Side-chain changes in a minibinder against N-acetyltransferase GCN5

The target is N-acetyltransferase GCN5, modelled with this sequence: MNLQLRTITKENYEAISLLEVFEEQEDFVASNTWSLLEAAYNKEYVTRGIYLDDTPVGFFMWVPKSDNTVAIWRFMIDKSHQNHGIGRQAMALALAEIKQDNSLQAIEICYNPKNSVAKSFYSSFGFQEIGLDEDDEEMLAMMYL

The starting minibinder is: MDKFLRRMAEIAIEYGLDEDTEEGREEIKRQLAENGIDTSNEEVTDMLINIIFAAAKKLAKQQ

Folding the sequences together gives this model.
Amino acid sequence: MNLQLRTITKENYEAISLLEVFEEQEDFVASNTWSLLEAAYNKEYVTRGIYLDDTPVGFFMWVPKSDNTVAIWRFMIDKSHQNHGIGRQAMALALAEIKQDNSLQAIEICYNPKNSVAKSFYSSFGFQEIGLDEDDEEMLAMMYL
Amino acid sequence: MDKFLRRMAEIAIEYGLDEDTEEGREEIKRQLAENGIDTSNEEVTDMLINIIFAAAKKLAKQQ
Repeated sequence: MNLQLRTITKENYEAISLLEVFEEQEDFVASNTWSLLEAAYNKEYVTRGIYLDDTPVGFFMWVPKSDNTVAIWRFMIDKSHQNHGIGRQAMALALAEIKQDNSLQAIEICYNPKNSVAKSFYSSFGFQEIGLDEDDEEMLAMMYL
Repeated sequence: MDKFLRRMAEIAIEYGLDEDTEEGREEIKRQLAENGIDTSNEEVTDMLINIIFAAAKKLAKQQ
């Protein structure tokens, strides 16, 4: 299975924007259209399409949080490709790309504390929960590098 | 499909705007502004309009 990350370009942003999660996941995942709109106004945000061969199957976005920390804000796999091990392989690729910046000391992620699938998934990569955010709405987790 | 994108795509289909024309793009831009979306940045607005037409084509094929 050949997964790769690709930049978002004039040629592929429409296809990436139309990828969907299952309806029951929509409350936990911002739409790709909204994420691309955010990235258009924030050039420091890094966006990637996740490709299985030449087929877009997912989306990834991370942003600078501090001088030596980045935060993964968006990660999704299209509903037609979920539950085939693609999500785990895609996250491994994303973490490998982020870690190419040797100045980074940590990677943060957040998720709804009621989302037990996300909690288990991110814990398996070594993210450790550090507590709820300031508004007590999202769980924050850190991976120290 | 997020609810806003679906609503805009349905508007595009309803008005016969599922073909990407200059007149259709101006109407979608007006609808975006009517729905509170900032359309002052032309590059960002064009990107969003392109996504709306792509969504409209997808919905039209699913009939």

All structures and effects here are computed rather than measured, with each effect drawn from a comparison of predicted interfaces.

Trial 1 applies L5V+N41F+L48N+I51M to the starting design, the first incumbent, and ranks worse. In the binder's third helix, I51 sits against target Y13, S17 and T33, while the other three residues only graze the target. The variant has no reliable placement. A flexible methionine may fill the site less well than a branched isoleucine, but the four changes cannot be separated.

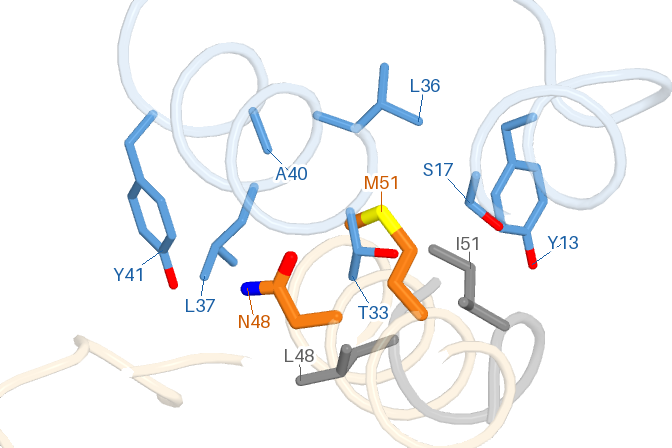
I51M and L48N near target Y13, S17 and T33, with old side chains gray, new ones orange and target residues blue. In every panel, a dashed line is a polar contact in that particular model; the text follows the consensus of the predictions, so the two can differ.

Trial 2, D46E+M47Q, is predicted to be harmful. Binder M47, in helix 3, rests on target Y13, which its neighbour D46 only brushes, and the variant cannot be positioned with confidence. Setting a polar amide against the aromatic ring in place of a hydrophobic side chain is the likelier cause.

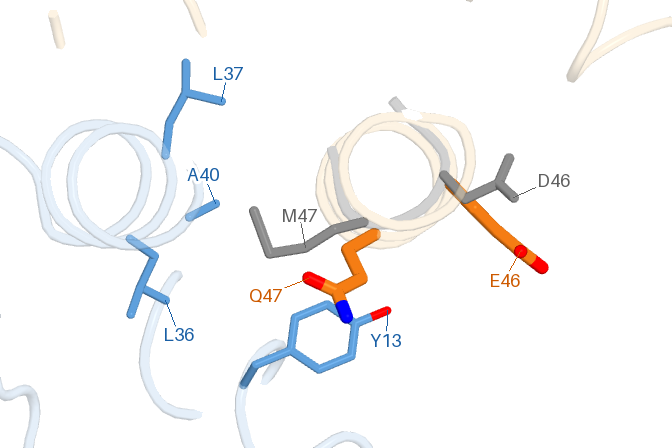
M47Q and D46E beside target Y13, L36, L37 and A40.

With N50D+I51V+A55M+K58Q in trial 3, the modelled interface deteriorates. Along helix 3, N50 hydrogen-bonds to target Y13, I51 lies against the same residue, A55 skims target L18, and K58 forms a salt bridge with target E20. No dependable pose remains. Adding an acid beside target E14 and removing a positive charge near E20 may both suit this acidic surface poorly.

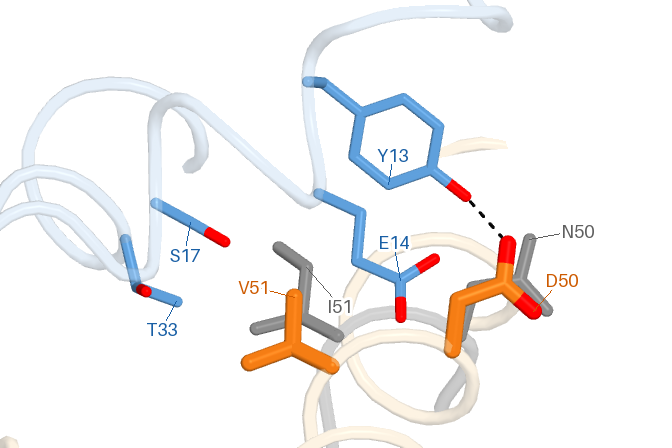
I51V and N50D with target Y13, E14, S17 and T33.

Trial 4, M47V+N50K, ranks worse. Both changes replace binder residues that hold target Y13, and the placement becomes uncertain. Lysine might have paired with nearby target E14, but any such gain seems outweighed by giving up the reach of methionine or the hydrogen bond of asparagine.

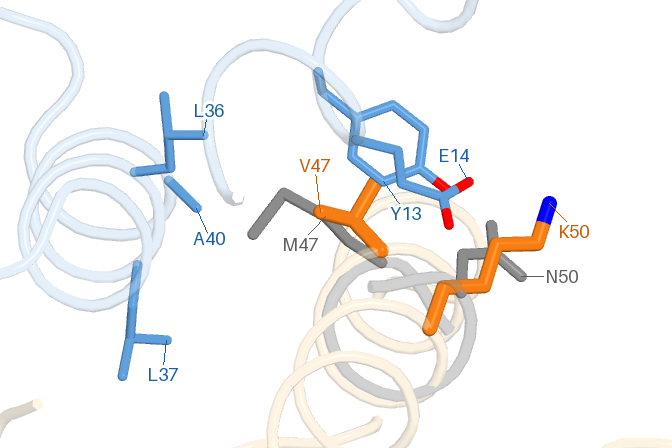
M47V and N50K near target Y13, E14 and L36.

Trial 5 introduces E19R+D20N, and the modelled interface improves greatly. Neither acid in this binder loop has a stable target contact beforehand. Afterwards R19 forms a salt bridge with target E14, while N20 stays unengaged. The new ion pair is a plausible explanation, although removing two negative charges may also ease repulsion from the acidic target. Both changes enter the incumbent.

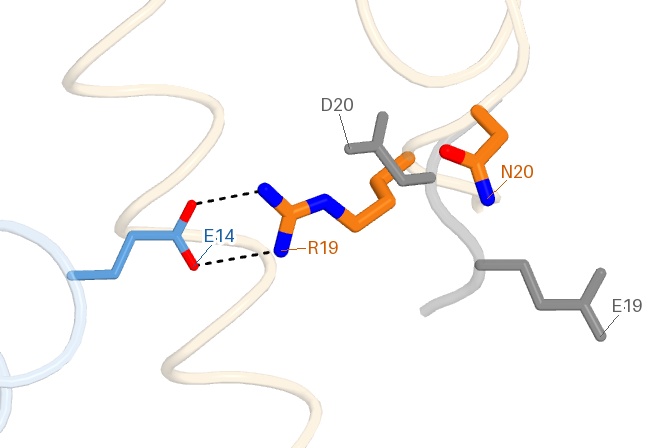
E19R and D20N with target E14, the old binder superimposed on the new pose.

In trial 6, M1Q+R19Q+A54V+K58R ranks far worse. The incumbent uses the M1 backbone to hydrogen-bond with target E20 and E26, R19 and A54 to engage target E14, and K58 to reach target E20 and the backbone of L18. The variant finds no convincing pose. Neutral glutamine cannot keep the R19 salt bridge, and the larger residues at 54 and 58 may add to the cost.

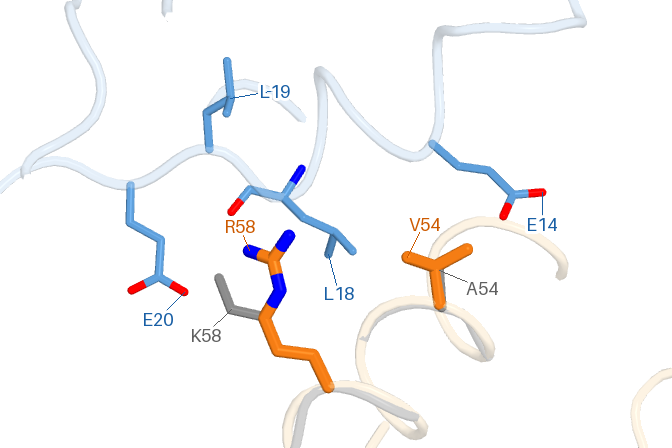
K58R and A54V near target E14, L18 and E20, the variant superimposed on the earlier design's pose.

Trial 7, K3P+E42P+K61A, is predicted to be helpful. None of these binder positions touches the target consistently before or after, so contacts do not explain the gain. Positions 3 and 42 lie at the starts of helices 1 and 3, where proline is often tolerated and could steady the backbone. All three changes are carried forward.

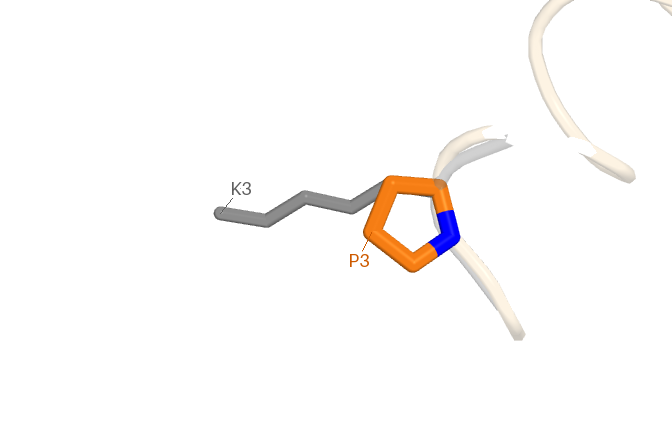
K3P, with no target residue near enough to be shown.

D2H+N41K, in trial 8, makes the modelled interface deteriorate sharply. Binder D2, just ahead of helix 1, lies against target S31 and W34 and hydrogen-bonds to the tryptophan. Histidine keeps S31 and bonds to the backbone of target V29, but loses W34. Binder K41 meets target Y41 as N41 does, and binder D38 gains a hydrogen bond to that tyrosine. The new bonds apparently cannot make up for releasing W34, though the lysine may share the blame.

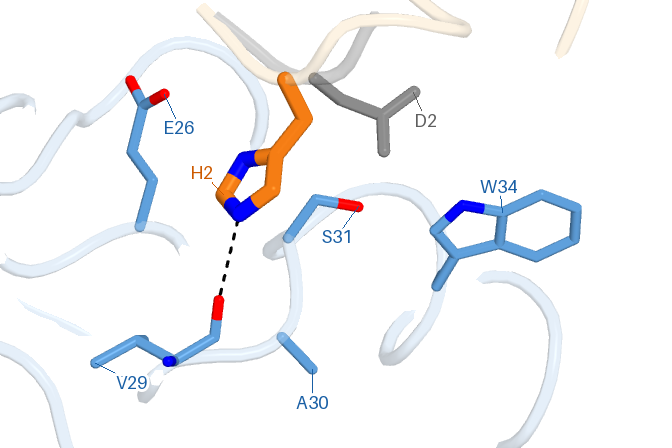
D2H among target V29, S31 and W34.

Trial 9, R19Y+N41L+L48I+A54S, ranks far worse. Some contacts appear: binder I48 reaches target L37, S54 hydrogen-bonds to target E14, and D38 engages target Y41, which L41 still touches. However, binder Y19 makes no lasting contact in place of the salt bridge. The binder also loses the packing of D2 on target W34 and N50 on target Y13, along with the bond from K58 to the target backbone. The lost interactions seem to matter more than the new ones.

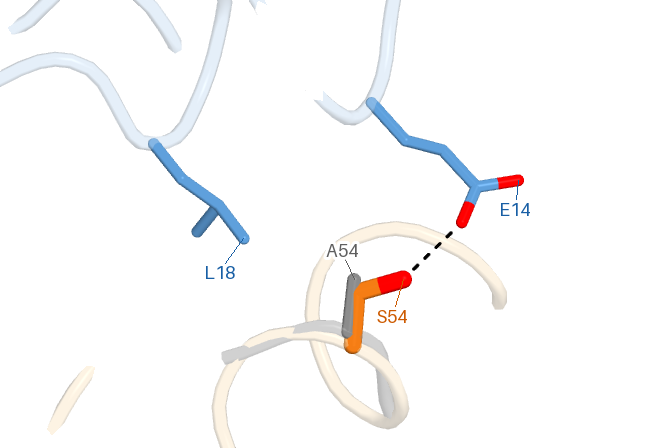
A54S beside target E14 and L18.

Trial 10 makes D2S+L5I+R19E and is predicted to be very harmful. It replaces the binder's hydrogen-bonding partner for target W34, alters a slight contact with target T33 and reverses the charge facing target E14, leaving no trustworthy pose. Repulsion between the two glutamates is a reasonable suspect, but no single change is isolated.

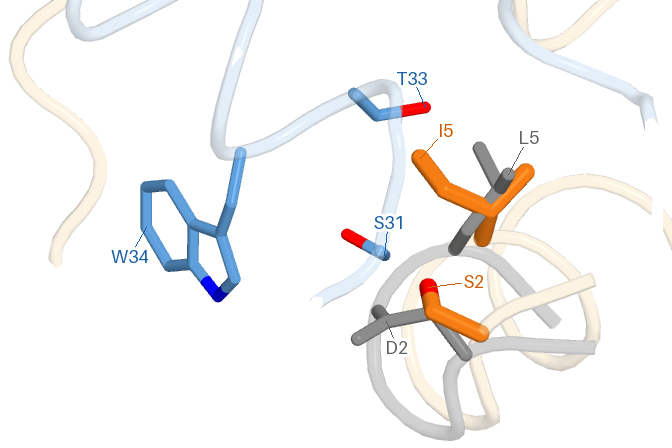
D2S and L5I near target S31, T33 and W34.

In trial 11, D2Q+E43D+M47L+L48Q ranks far worse. Binder E43 and L48 have little or no contact, whereas D2 holds target S31 and W34, and M47 spans target Y13 and L36. The variant's position is unresolved. Glutamine lacks the charge of aspartate and leucine lacks the reach of methionine, and either difference could be responsible.

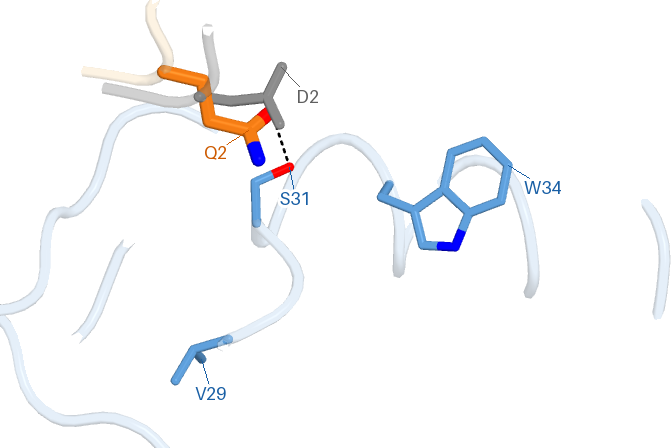
D2Q with target V29, S31 and W34.

Under I51L+A55P in trial 12, the modelled interface deteriorates severely. Leucine reshapes the binder side chain that fits against target Y13, S17 and T33, and proline replaces an alanine that just reaches target L18. No reliable complex emerges. Proline has no amide hydrogen and, unlike at position 42, falls well inside helix 3, where it probably distorts the backbone.

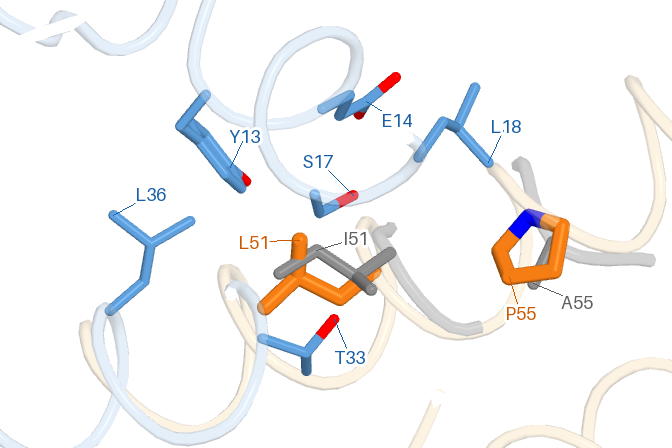
I51L and A55P facing target Y13, S17, L18 and T33.

Trial 13, F4Y+D38Y+N50S+K58R, is predicted to be strongly harmful. In the incumbent, F4 leans on target W34, D38 grazes target Y41, N50 bonds to target Y13, and K58 engages target L18 and E20. The variant cannot be placed securely. Serine may be too short to keep the bond to Y13, although the bulkier replacements could also interfere.

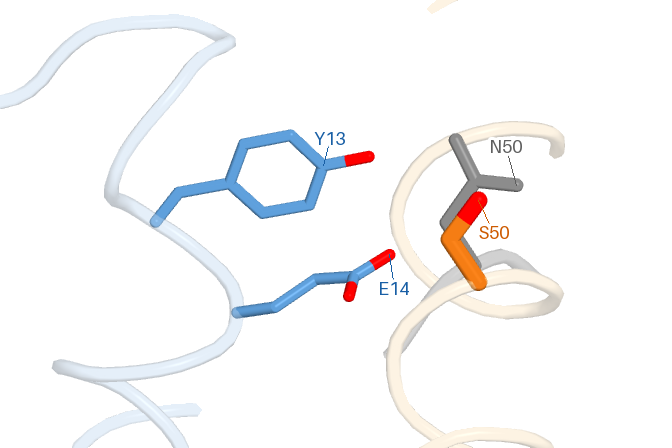
N50S next to target Y13 and E14.

Trial 14 brings L5I+E26A+E34A+V44P, and the modelled interface improves. Where binder L5 only brushes target T33, I5 settles against both T33 and W34. Near the start of helix 3, P44 covers target A40 as well as the Y41 that valine touches. Binder M47 also reaches target L37, while M1 loses its backbone bonds to target E20 and E26. Binder positions 26 and 34, in helix 2, have no steady contact either way. Fuller hydrophobic packing, reduced negative charge or both may account for the gain, and all four changes join the incumbent.

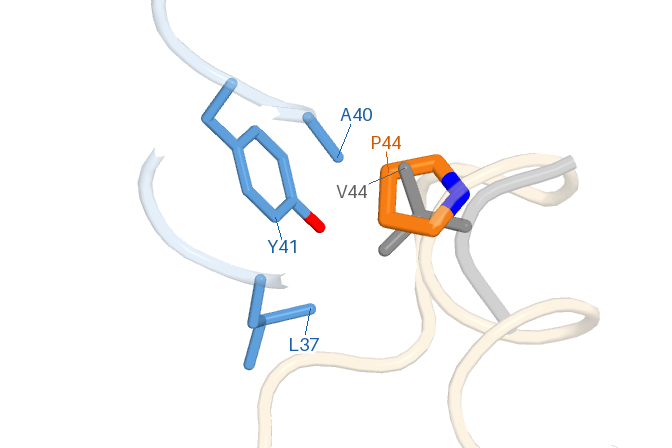
V44P beside target L37, A40 and Y41.

R19I+M47Q+N50R+I51V, in trial 15, ranks far worse. It removes the arginine paired with target E14 and replaces the binder residues clustered around target Y13, and no credible pose survives. Losing the charge while making the helix 3 face less hydrophobic probably undermines the centre of the interface.

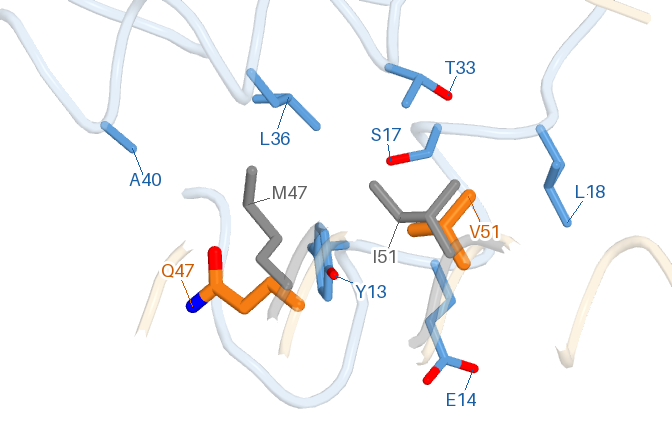
I51V and M47Q near target Y13, S17, T33 and L36.

Trial 16, F4Y+A55V, is predicted to be harmless, ranking about level with the incumbent. Binder Y4 lies on target W34 as phenylalanine does, and V55 still only skims target L18. Binder M1 regains contact with target E20 and E26 without evident benefit. Both sites appear to have room for a slightly larger side chain, but the incumbent is retained.

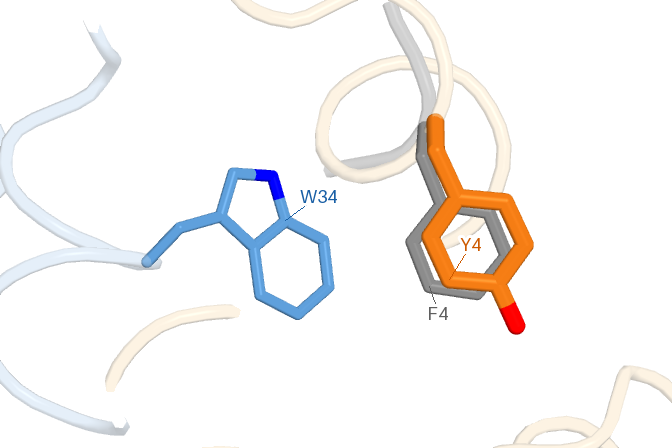
F4Y against target W34.

The best design comes from trial 14 and ranks far better than the start, with a confidently predicted interface. It carries K3P+L5I+E19R+D20N+E26A+E34A+E42P+V44P+K61A.

Its sequence is: MDPFIRRMAEIAIEYGLDRNTEEGRAEIKRQLAANGIDTSNPEPTDMLINIIFAAAKKLAAQQ

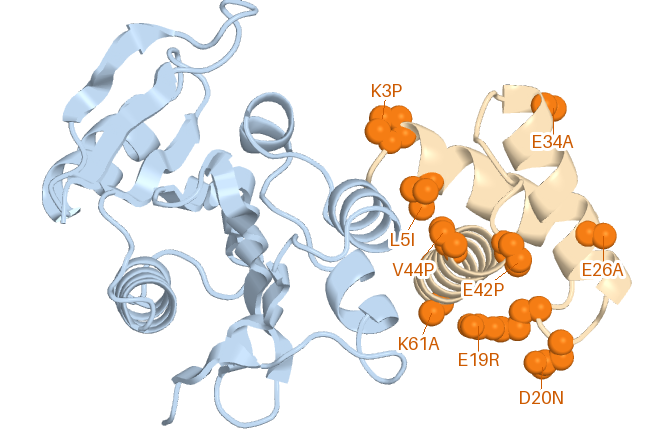
The whole final complex, with the target pale blue, the binder pale orange and side chains that differ from the start as orange spheres.

The predictions favor a binder whose third helix offers a mostly hydrophobic face: proline at 44 against target A40 and Y41, methionine at 47 across target Y13, L36 and L37, isoleucine at 51 against target Y13, S17 and T33, and a small alanine at 54 beside target E14 and L18. Asparagine at 50 adds a hydrogen bond to target Y13. Binder D2 hydrogen-bonds to target W34, which is also flanked by an aromatic residue at 4 and isoleucines at 5 and 37. The target's E14 and E20 are best met by positive charges, here binder R19 and K58.

The predictions disfavor losing the positive charge at binder position 19, replacing D2, M47, N50 or I51, and putting proline deep within helix 3, although it is accepted near the helix starts. Because every trial combines changes, these preferences are inferred from recurring patterns rather than established one residue at a time.